# Antibody changes against the HemN C-terminal domain-containing protein

The target is the HemN C-terminal domain-containing protein from Actinomycetota. Every structure and every binding outcome described here is a computer prediction, not a laboratory measurement.

Target sequence: MDSEVLSAEQIESERIMLEIRLPSGIAKSTLSNASLARLESYVAGGQLSAQKWEAGDISLTQSGRLMADRIVREILL

Starting antibody Fv, heavy chain (HC) and light chain (LC), each numbered sequentially: VH: EVQLVESGGGLVQPGGSLRLSCAASGFTFSSHPMSWVRQAPGKGLEWVSLILTAGGTYYADSVKGRFIISRDNSKNTLYLQMNSLRAEDTAVYYCARVSFSKGIDVWGQGTTVTVSS VL: DIQLTQSPSFLSASVGDRVTITCRASQGIDDDLAWYQQKPGKAPKLLIYGASSLQSGVPSRFSGSGSGTEFKLTISSLQPEDFATYYCQQYFQFSRTTFGQGTRLEIK

Modelled complex:
């Protein structure tokens, strides 16, 4: 039976895609400084929750859900 | 104590340039986005520019292409380079510390720019 | 851009009065609204953030309410030191943040 064998990168991408939609979001401590620098513009643009960001987490706003794939790409670069 | 102190304002002719500085103290400057907000005499507050912690910049349409916001984290200093100044740029310019969840939580005392022949 | 319209533009009231200032946004901004107080010749001061959260050091007679497009600042019992101009700000999009035109409050 062919089961999905995921690379570490695929596992991380799937985790990030799922968690960023949750109210708890992704902890900033799990991301690189380079990723955080790329994400800051999405906080300023209203796609990431400012309240969560300042509490140490990355979480999409309602409008940010439309950009989830793009934001996940920014995290993984 | 958290402080923002602006300097560099003055009288300048139309078409001239000025560079404003804002000295920050009492907090980790590099961890905060920063902004400039201006207020023309007898008028309301007008947002001018924002700079992110990583250096991304944004401008109000009224100043885009003429003003350049910058920061030097090693000197805890925010700057606003104002070029091609116009009479309508006459205002008090405030340095502002940004909290994305609260708005502007610290304001400087302001520095006055007067653009007049 | 998101436009904020304050009403009234000018208000005169007596010490002890309950005062309400309204800020209306041209589109939904969730609760990403701040209120500032500015006294003559001084820099603005943050009063309320997140539409209803009181900033540290601000007297409890100030309160904020609203979400979406309509927001209110209330002073429950006006004091002489509350003479000022009040501004709302949306930071729903901080990269395009805007202020209301202001409400000047005078004490009779």
């Amino acid at each position: 039976m062919d089961s999905e064998v995921l690379s570490a990168e695929q596992i991380e991408s799937e985790r990030i895609m799922l968690e960023i939609r949750l109210p708890s979001g992704i902890a900033k401590s799990t991301l690189s400084n380079a990723s955080l620098a790329r994400l800051e513009s999405y906080v300023a643009g209203g796609q990431l929750s400012a309240q969560k960001w300042e509490a140490g987490d990355i979480s999409l706003t309602q409008s940010g859900r439309l950009m989830a794939d793009r934001i996940v790409r920014e995290i993984l670069l | 104590e958290v402080q923002l102190v602006e300097s560099g304002g003055g009288l300048v002719q139309p078409g001239g340039s000025l560079r404003l500085s804002c000295a920050a103290s009492g907090f980790t400057f590099s961890s905060h986005p920063m902004s400039w907000v201006r207020q023309a005499p007898g008028k309301g507050l007008e947002w001018v520019s924002l700079i992110l912690t990583a250096g991304g910049t944004y401008y109000a349409d009224s100043v885009k292409g003429r003003f350049i916001i910058s920061r030097d984290n090693s000197k805890n200093t925010l700057y606003l380079q104002m070029n091609s100044l116009r009479a309508e740029d006459t205002a008090v310019y405030y340095c502002a510390r940004v909290s994305f969840s609260k708005g502007i939580d610290v304001w400087g005392q302001g520095t006055t720019v007067t653009v007049s022949s | 851009d998101i436009q904020l319209t304050q009403s009234p533009s000018f208000l005169s009231a007596s010490v002890g009065d309950r005062v309400t200032i309204t800020c209306r946004a041209s589109q939904g901004i969730d609760d990403d609204l701040a209120w500032y107080q500015q006294k003559p010749g001084k820099a603005p001061k943050l009063l309320i953030y997140g539409a209803s959260s009181l900033q540290s050091g601000v007297p409890s007679r100030f309160s904020g309410s609203g979400s979406g497009t309509e927001f209110k600042l209330t002073i429950s019992s006006l004091q002489p030191e509350d003479f000022a101009t009040y501004y709302c700000q949306q930071y729903f999009q901080f990269s395009r943040t805007t202020f209301g035109q202001g409400t000047r409050l005078e004490i009779k």

## LC Q93N

LC Q93N in the binder: likely on par with the parent sequence, which for now is the starting antibody. Q93 sits in CDR-L3 and only grazes A44 and G45 of the target. The shorter N93 settles against target G45, but nearby LC S95 loses its backbone-to-backbone hydrogen bond with A44 and its packing there. Both side chains are polar amides, so the gain and the losses may roughly cancel. The parent is unchanged.

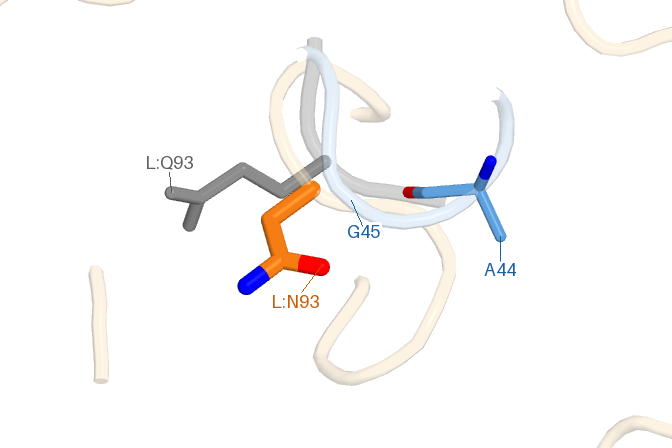
Close-up of LC Q93N with target residues A44 and G45, the old side chain in gray, the new one in orange and the target in blue. In every panel, a dashed line is a polar contact in that particular model; the discussion ignores those that don't recur across predictions.

## HC S99R/F100R/S101K

Against the target, HC S99R/F100R/S101K makes for a much worse binder, by prediction. These three neighbors form the tip of CDR-H3. In the parent, S99 and S101 hydrogen-bond to target E54, F100 packs on E40, V43, A44 and A50, and S101 also touches A50 and Q51. The variant has no reliable modelled pose, so its new contacts can't be read. One plausible problem is R100, which puts a charge where a greasy ring had lain against V43 and the alanines, though the three changes can't be separated. None is kept.

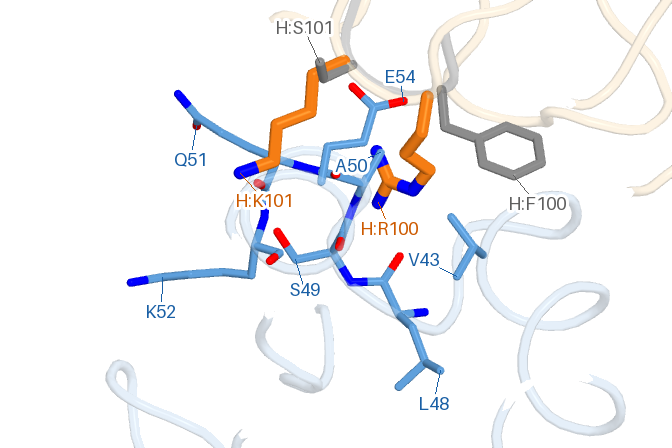
Close-up of HC F100R and S101K, laid onto the earlier design's pose, near target residues V43, A50, Q51 and E54.

## HC A54L/HC S101I/LC F94Y

All told, the HC A54L/HC S101I/LC F94Y variant is predicted to bind the target more weakly. A54, in CDR-H2, rests on target A37 and hydrogen-bonds to E40 through its backbone. S101 bonds to E54 and packs on A50 and Q51, while F94 in CDR-L3 pairs backbone to backbone with A44. The model of the variant is too uncertain to show which of these survive. Isoleucine can't replace the hydrogen bond made by the S101 side chain, which may contribute, but the blame can't be assigned to one change. The starting sequence remains the parent.

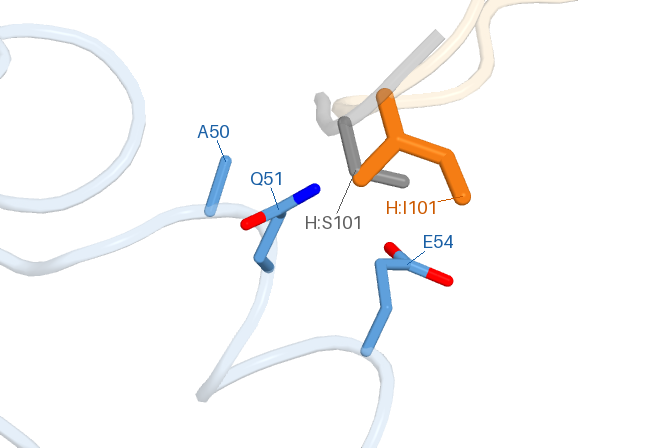
Close-up of HC S101I with target residues A50, Q51 and E54.

## HC F100L

Introduced into this binder, HC F100L is predicted to be a neutral change for binding. The phenylalanine spans target E40, V43, A44 and A50; the smaller leucine keeps only V43 among these packing contacts. The backbone hydrogen bond to E54 stays, and HC L52 picks up contact with A44. Leucine is still hydrophobic, which probably explains why so much lost contact costs so little. The change isn't carried forward.

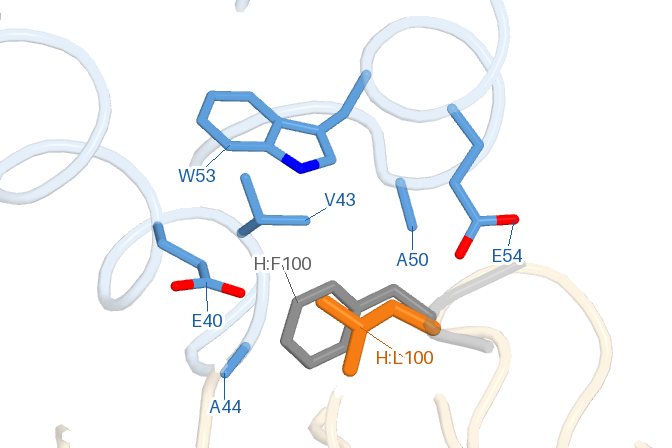
Close-up of HC F100L with target residues E40, V43, A44, A50, W53 and E54.

## HC Y58W/HC F100Y/LC S95A

I'd call HC Y58W/HC F100Y/LC S95A a loser for binding the target, as far as the prediction goes. Y58, in CDR-H2, just brushes target S41 in the parent. F100 fills its hydrophobic site, and S95 hydrogen-bonds to the backbone of A44 with both its side chain and its own backbone. Alanine removes that side-chain bond, a possible cost, but the variant's pose is unsettled and the three effects are tangled together. The parent sequence carries on without them.

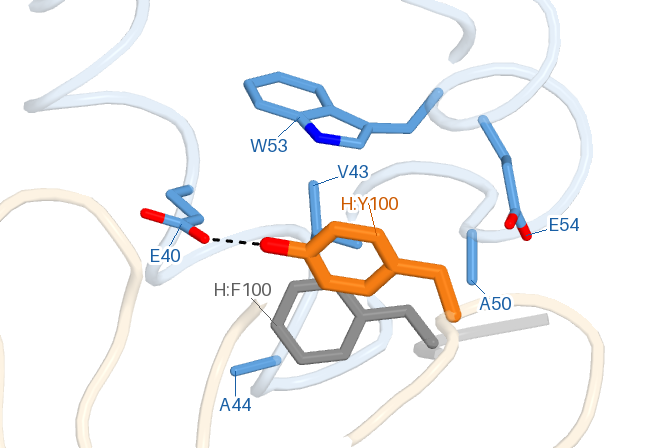
Close-up of HC F100Y with target residues E40, V43, A44, A50, W53 and E54.

## HC S99T

HC S99T in the binder: likely on par with the parent sequence. S99 donates or accepts nothing beyond a single hydrogen bond with target E54. T99 merely skims E54, and neighboring S101 gives up its packing on A50. Threonine keeps the hydroxyl and adds only a methyl group, so the chemistry hardly shifts; the S99 bond seems to matter little by itself. S99 stays in the parent.

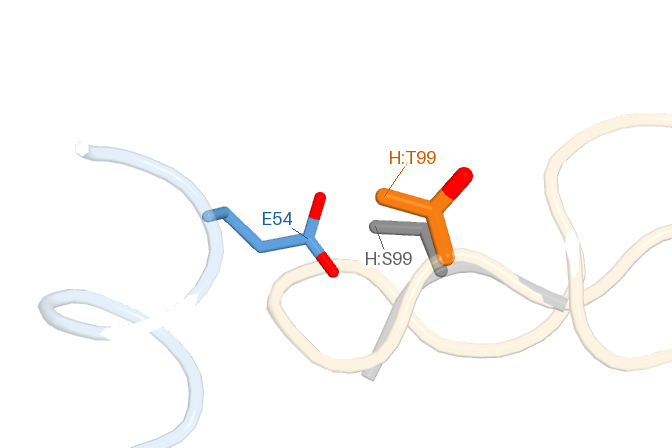
Close-up of HC S99T with target residue E54.

## HC L52F

Against the target, HC L52F is expected to make for a far worse binder. L52 sits in CDR-H2 and packs on target E40 and S41. No trustworthy pose emerges for F52, so its contacts remain unknown. Phenylalanine is just as greasy but larger and flatter, which suggests that size, rather than polarity, is the trouble. The parent keeps its leucine.

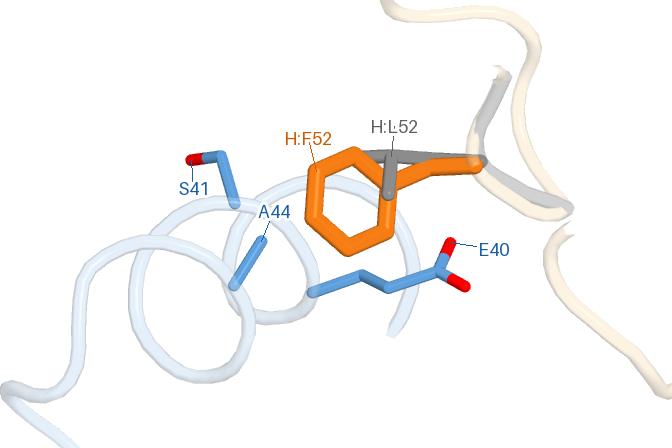
Close-up of HC L52F, laid onto the earlier design's pose, with target residues E40, S41 and A44.

## LC S95T

All told, the LC S95T variant is predicted to bind the target no differently. T95 keeps the backbone-to-backbone hydrogen bond with target A44 and still packs against it, but the side-chain bond to the A44 backbone disappears. Threonine retains serine's polar character with one extra methyl, and the lost bond was probably worth little. The parent sequence is unaltered.

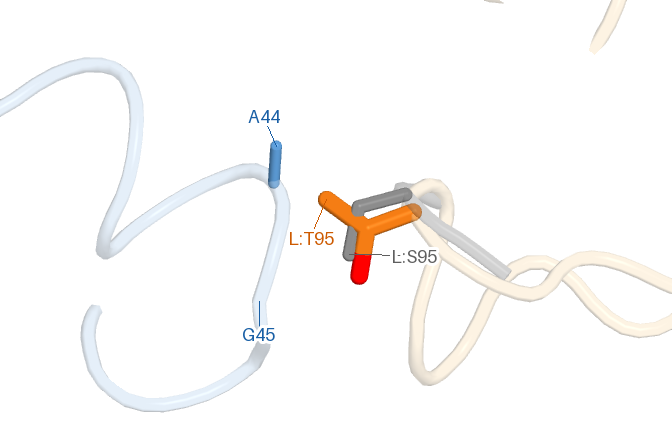
Close-up of LC S95T with target residues A44 and G45.

## HC L52Y

Introduced into this binder, HC L52Y is a severe setback for binding, according to the prediction. The parent's L52 lies against target E40 and S41; where Y52 would go is unclear, because the modelled complex is not dependable. Tyrosine is bulky like phenylalanine and polar at its tip as well. Since both aromatic residues fare very badly here, the space beside L52 is probably limited. Leucine is retained.

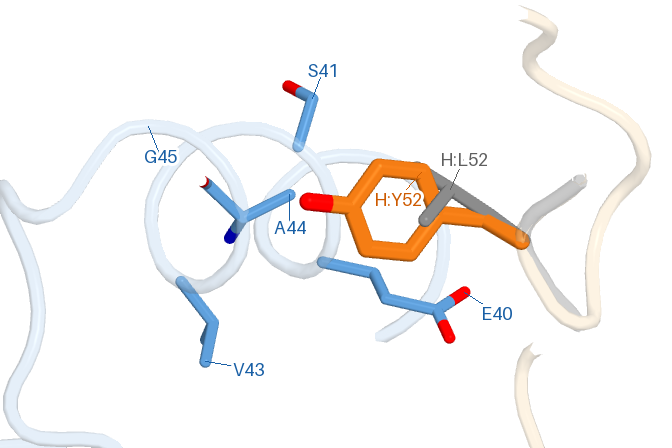
Close-up of HC L52Y, laid onto the earlier design's pose, with target residues E40, S41, V43, A44 and G45.

## HC L52I/F100V/S101H

I'd call HC L52I/F100V/S101H a loser for binding the target, on the computed ranking. It alters three contact residues at once: L52 against target E40 and S41, F100 across V43 and its neighbors, and S101 beside A50, Q51 and E54. The new arrangement can't be resolved with confidence. Isoleucine and valine preserve hydrophobicity but change shape, and valine fills much less space than phenylalanine, so poorer packing is a reasonable suspicion. Which change does the damage is unknown, and all three are dropped.

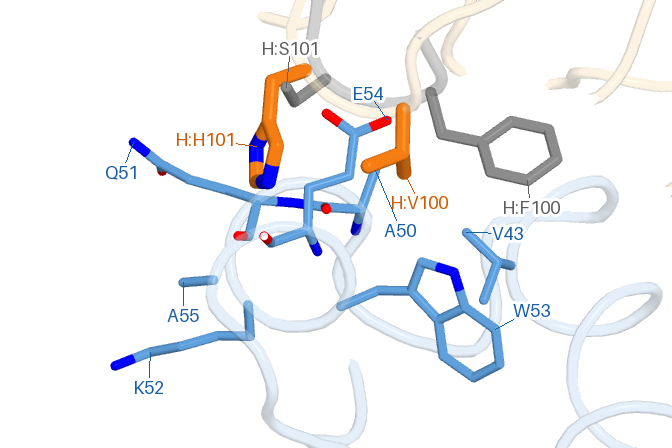
Close-up of HC F100V and S101H, laid onto the earlier design's pose, near target residues V43, A50, Q51, W53 and E54.

## HC S101N

HC S101N in the binder: likely on par with the parent sequence. N101 still packs on target A50 and Q51 and adds packing on E54, but S101's hydrogen bonds to E54 are gone. So are those from S99 and the F100 backbone to E54, and from the A54 backbone to E40. With so many bonds missing, the contacts don't explain the even result; asparagine's small, polar nature may help it to be tolerated. The parent holds on to S101.

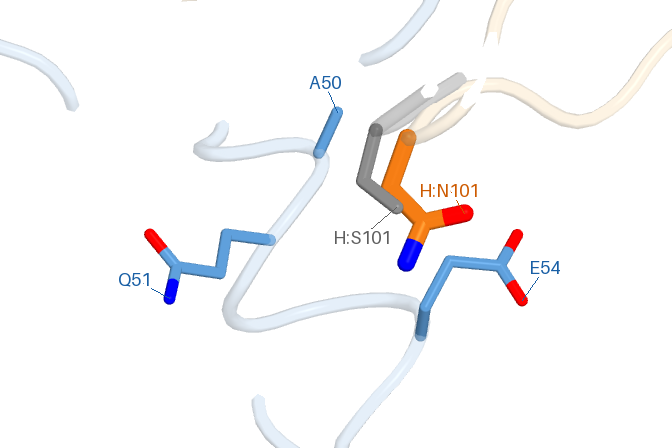
Close-up of HC S101N with target residues A50, Q51 and E54.

## HC T53V/Y58K/S99N

Against the target, HC T53V/Y58K/S99N makes for a much worse binder in the predictions. T53, in CDR-H2, packs on target E40 and hydrogen-bonds to it through both side chain and backbone. Y58 brushes S41, and S99 bonds to E54. The variant's pose is too doubtful to compare. Valine resembles threonine in size but has no hydroxyl, so losing the side-chain bond to E40 is a likely contributor, though not a proven one in this trio. Nothing is carried over.

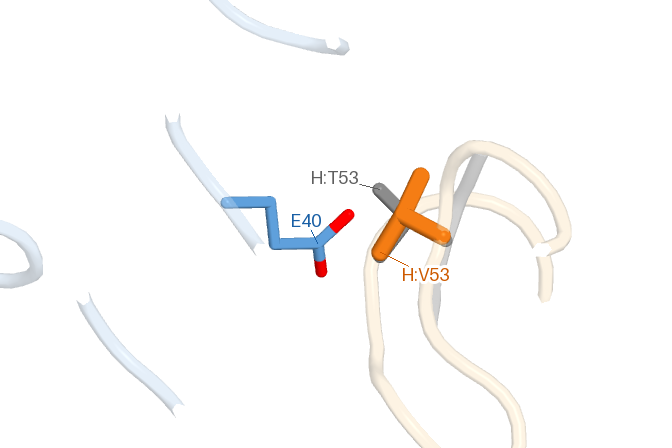
Close-up of HC T53V, laid onto the earlier design's pose, with target residue E40.

## HC T53N

All told, the HC T53N variant is predicted to bind the target more weakly. Here T53 changes alone, putting its packing and paired hydrogen bonds with target E40 at stake. The model doesn't place N53 reliably. Asparagine can still hydrogen-bond, so polarity alone doesn't seem to be enough; its different size and shape may suit the spot less well. T53 remains in the parent.

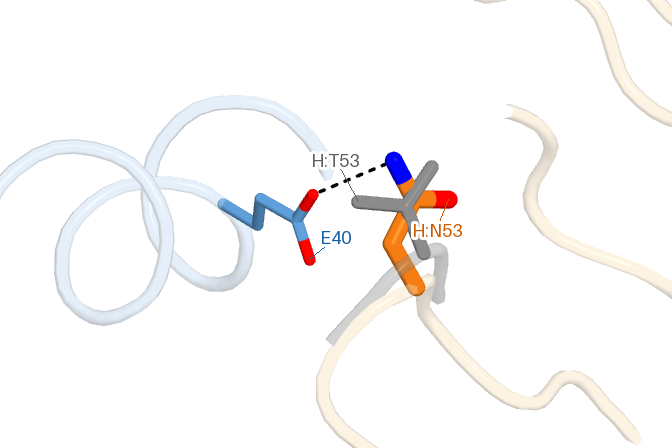
Close-up of HC T53N with target residue E40.

## HC G56V

Introduced into this binder, HC G56V is predicted to be an improvement for binding. G56 lies in CDR-H2 and makes no steady contact with the target. V56 itself only skims target S41, but its neighbors do more: Y58 now hydrogen-bonds to S41, and L52 adds packing on A44. Trading a bare glycine for a small hydrophobic side chain may help the loop to settle. G56V joins the parent sequence.

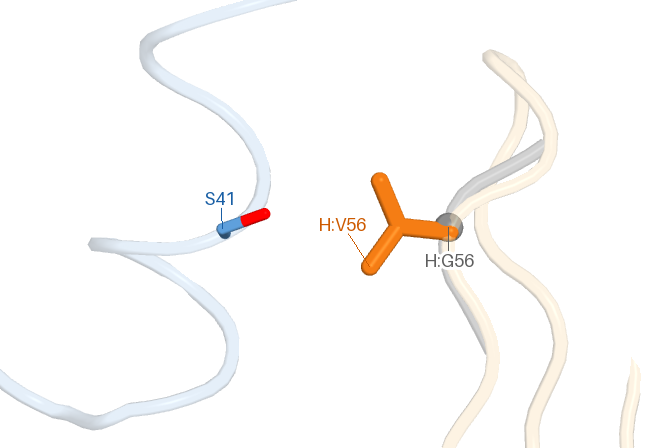
Close-up of HC G56V with target residue S41.

## HC F100Y

I'd call HC F100Y a loser for binding the target, again by prediction. Tested alone on the parent with V56, Y100 still packs on target E40, V43 and A50, reaches W53 and E54, and keeps its backbone hydrogen bond to E54. It loses A44, while L52 lets go of S41. More contacts do not mean a better binder here; the added hydroxyl may sit poorly in a largely hydrophobic site. The parent keeps F100.

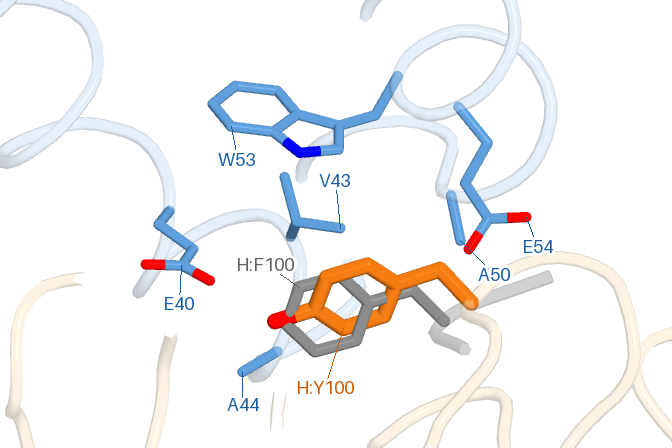
Close-up of HC F100Y with target residues E40, V43, A44, A50, W53 and E54.

## LC F92K

LC F92K in the binder: likely a better binder than the parent sequence. F92, in CDR-L3, barely reaches target G45 and G46, and K92 only grazes G46. The one gain is next door, where LC Q93 now packs on G45. That is thin evidence for the improvement, although a charged side chain may simply be more at ease than a greasy ring at such a sparsely contacted position. K92 joins V56 in the parent.

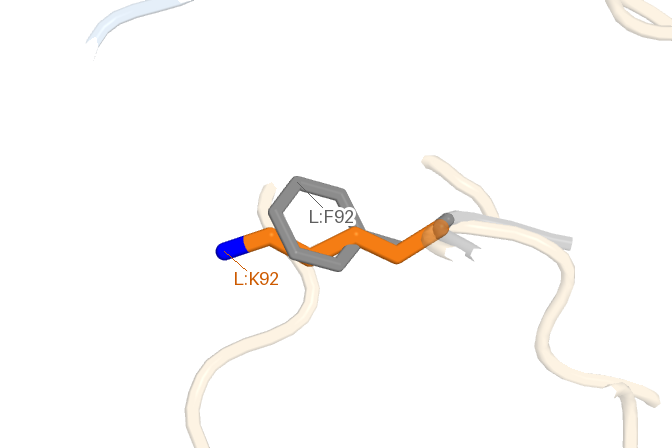
Close-up of LC F92K, with no target residue near enough to be drawn.

## HC S99R/LC F94M/LC S95Y

Against the target, HC S99R/LC F94M/LC S95Y makes for a better binder, by prediction. R99 replaces a hydrogen bond to target E54 with a salt bridge, a natural match of opposite charges. M94 keeps the backbone-to-backbone bond with A44. Y95 gives up S95's hydrogen bonds to A44 but packs on both A44 and G45, while HC L52 loses its contact with A44. The salt bridge and the broader packing are plausible reasons, but the three shares can't be separated. All three changes are adopted.

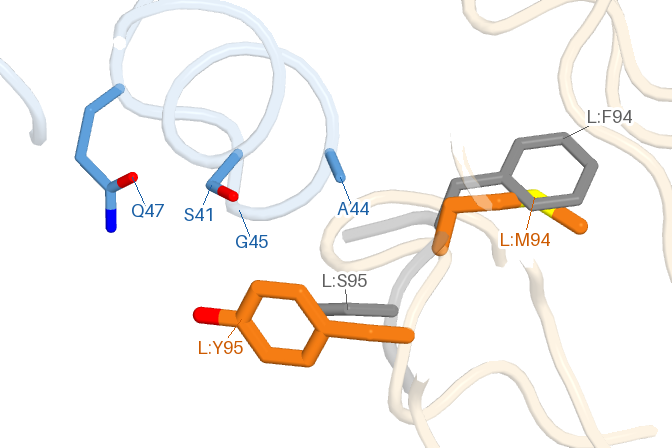
Close-up of LC S95Y and F94M with target residues S41, A44, G45 and Q47.

## The resulting design

The best design carries HC G56V and S99R with LC F92K, F94M and S95Y. It is predicted to be a far better binder than the starting antibody, with a confidently modelled interface.

Final design: VH: EVQLVESGGGLVQPGGSLRLSCAASGFTFSSHPMSWVRQAPGKGLEWVSLILTAGVTYYADSVKGRFIISRDNSKNTLYLQMNSLRAEDTAVYYCARVRFSKGIDVWGQGTTVTVSS VL: DIQLTQSPSFLSASVGDRVTITCRASQGIDDDLAWYQQKPGKAPKLLIYGASSLQSGVPSRFSGSGSGTEFKLTISSLQPEDFATYYCQQYKQMYRTTFGQGTRLEIK

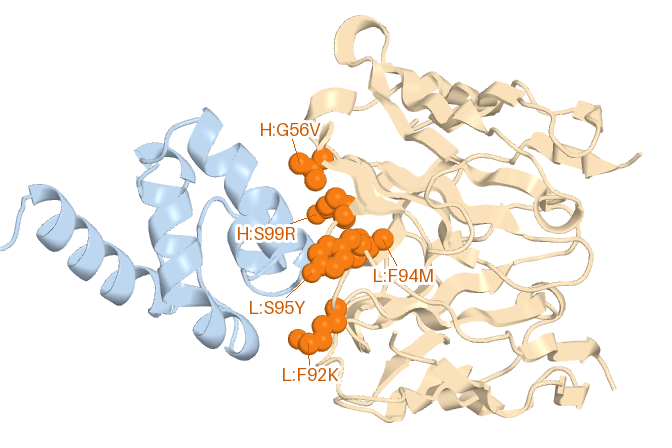
The whole final complex, with the target in pale blue, the binder in pale orange and the side chains that differ from the start as orange spheres.

## What this target wants from a binder

The predictions favor a heavy chain that grips target E40 and E54 while filling the hydrophobic ground between them. At HC 52, leucine is the choice: phenylalanine and tyrosine are both strongly disfavored, and isoleucine appears only in a losing combination. At HC 53, threonine suits E40 best, since asparagine alone is worse and valine fails in company. HC 100 needs a hydrophobic side chain against V43 and A50. Phenylalanine and leucine rank alike, whereas tyrosine is worse.

Near E54, HC 101 accepts serine or asparagine; lysine, isoleucine and histidine occur only in losing groups. Arginine at HC 99 offers E54 an opposite charge, but it belongs to one losing trio and one winning trio, so its value depends on its company or remains hidden by it. Valine at HC 56 is favored on its own, apparently through its neighbors.

On the light chain, the predictions favor lysine at 92 and leave 93 indifferent between glutamine and asparagine. The small A44 and G45 surface takes serine or threonine at 95 equally well, and tyrosine there belongs to a winning group, as does methionine at 94. The main things to avoid are aromatic bulk at HC 52, polar additions at HC 100 and the loss of threonine at HC 53.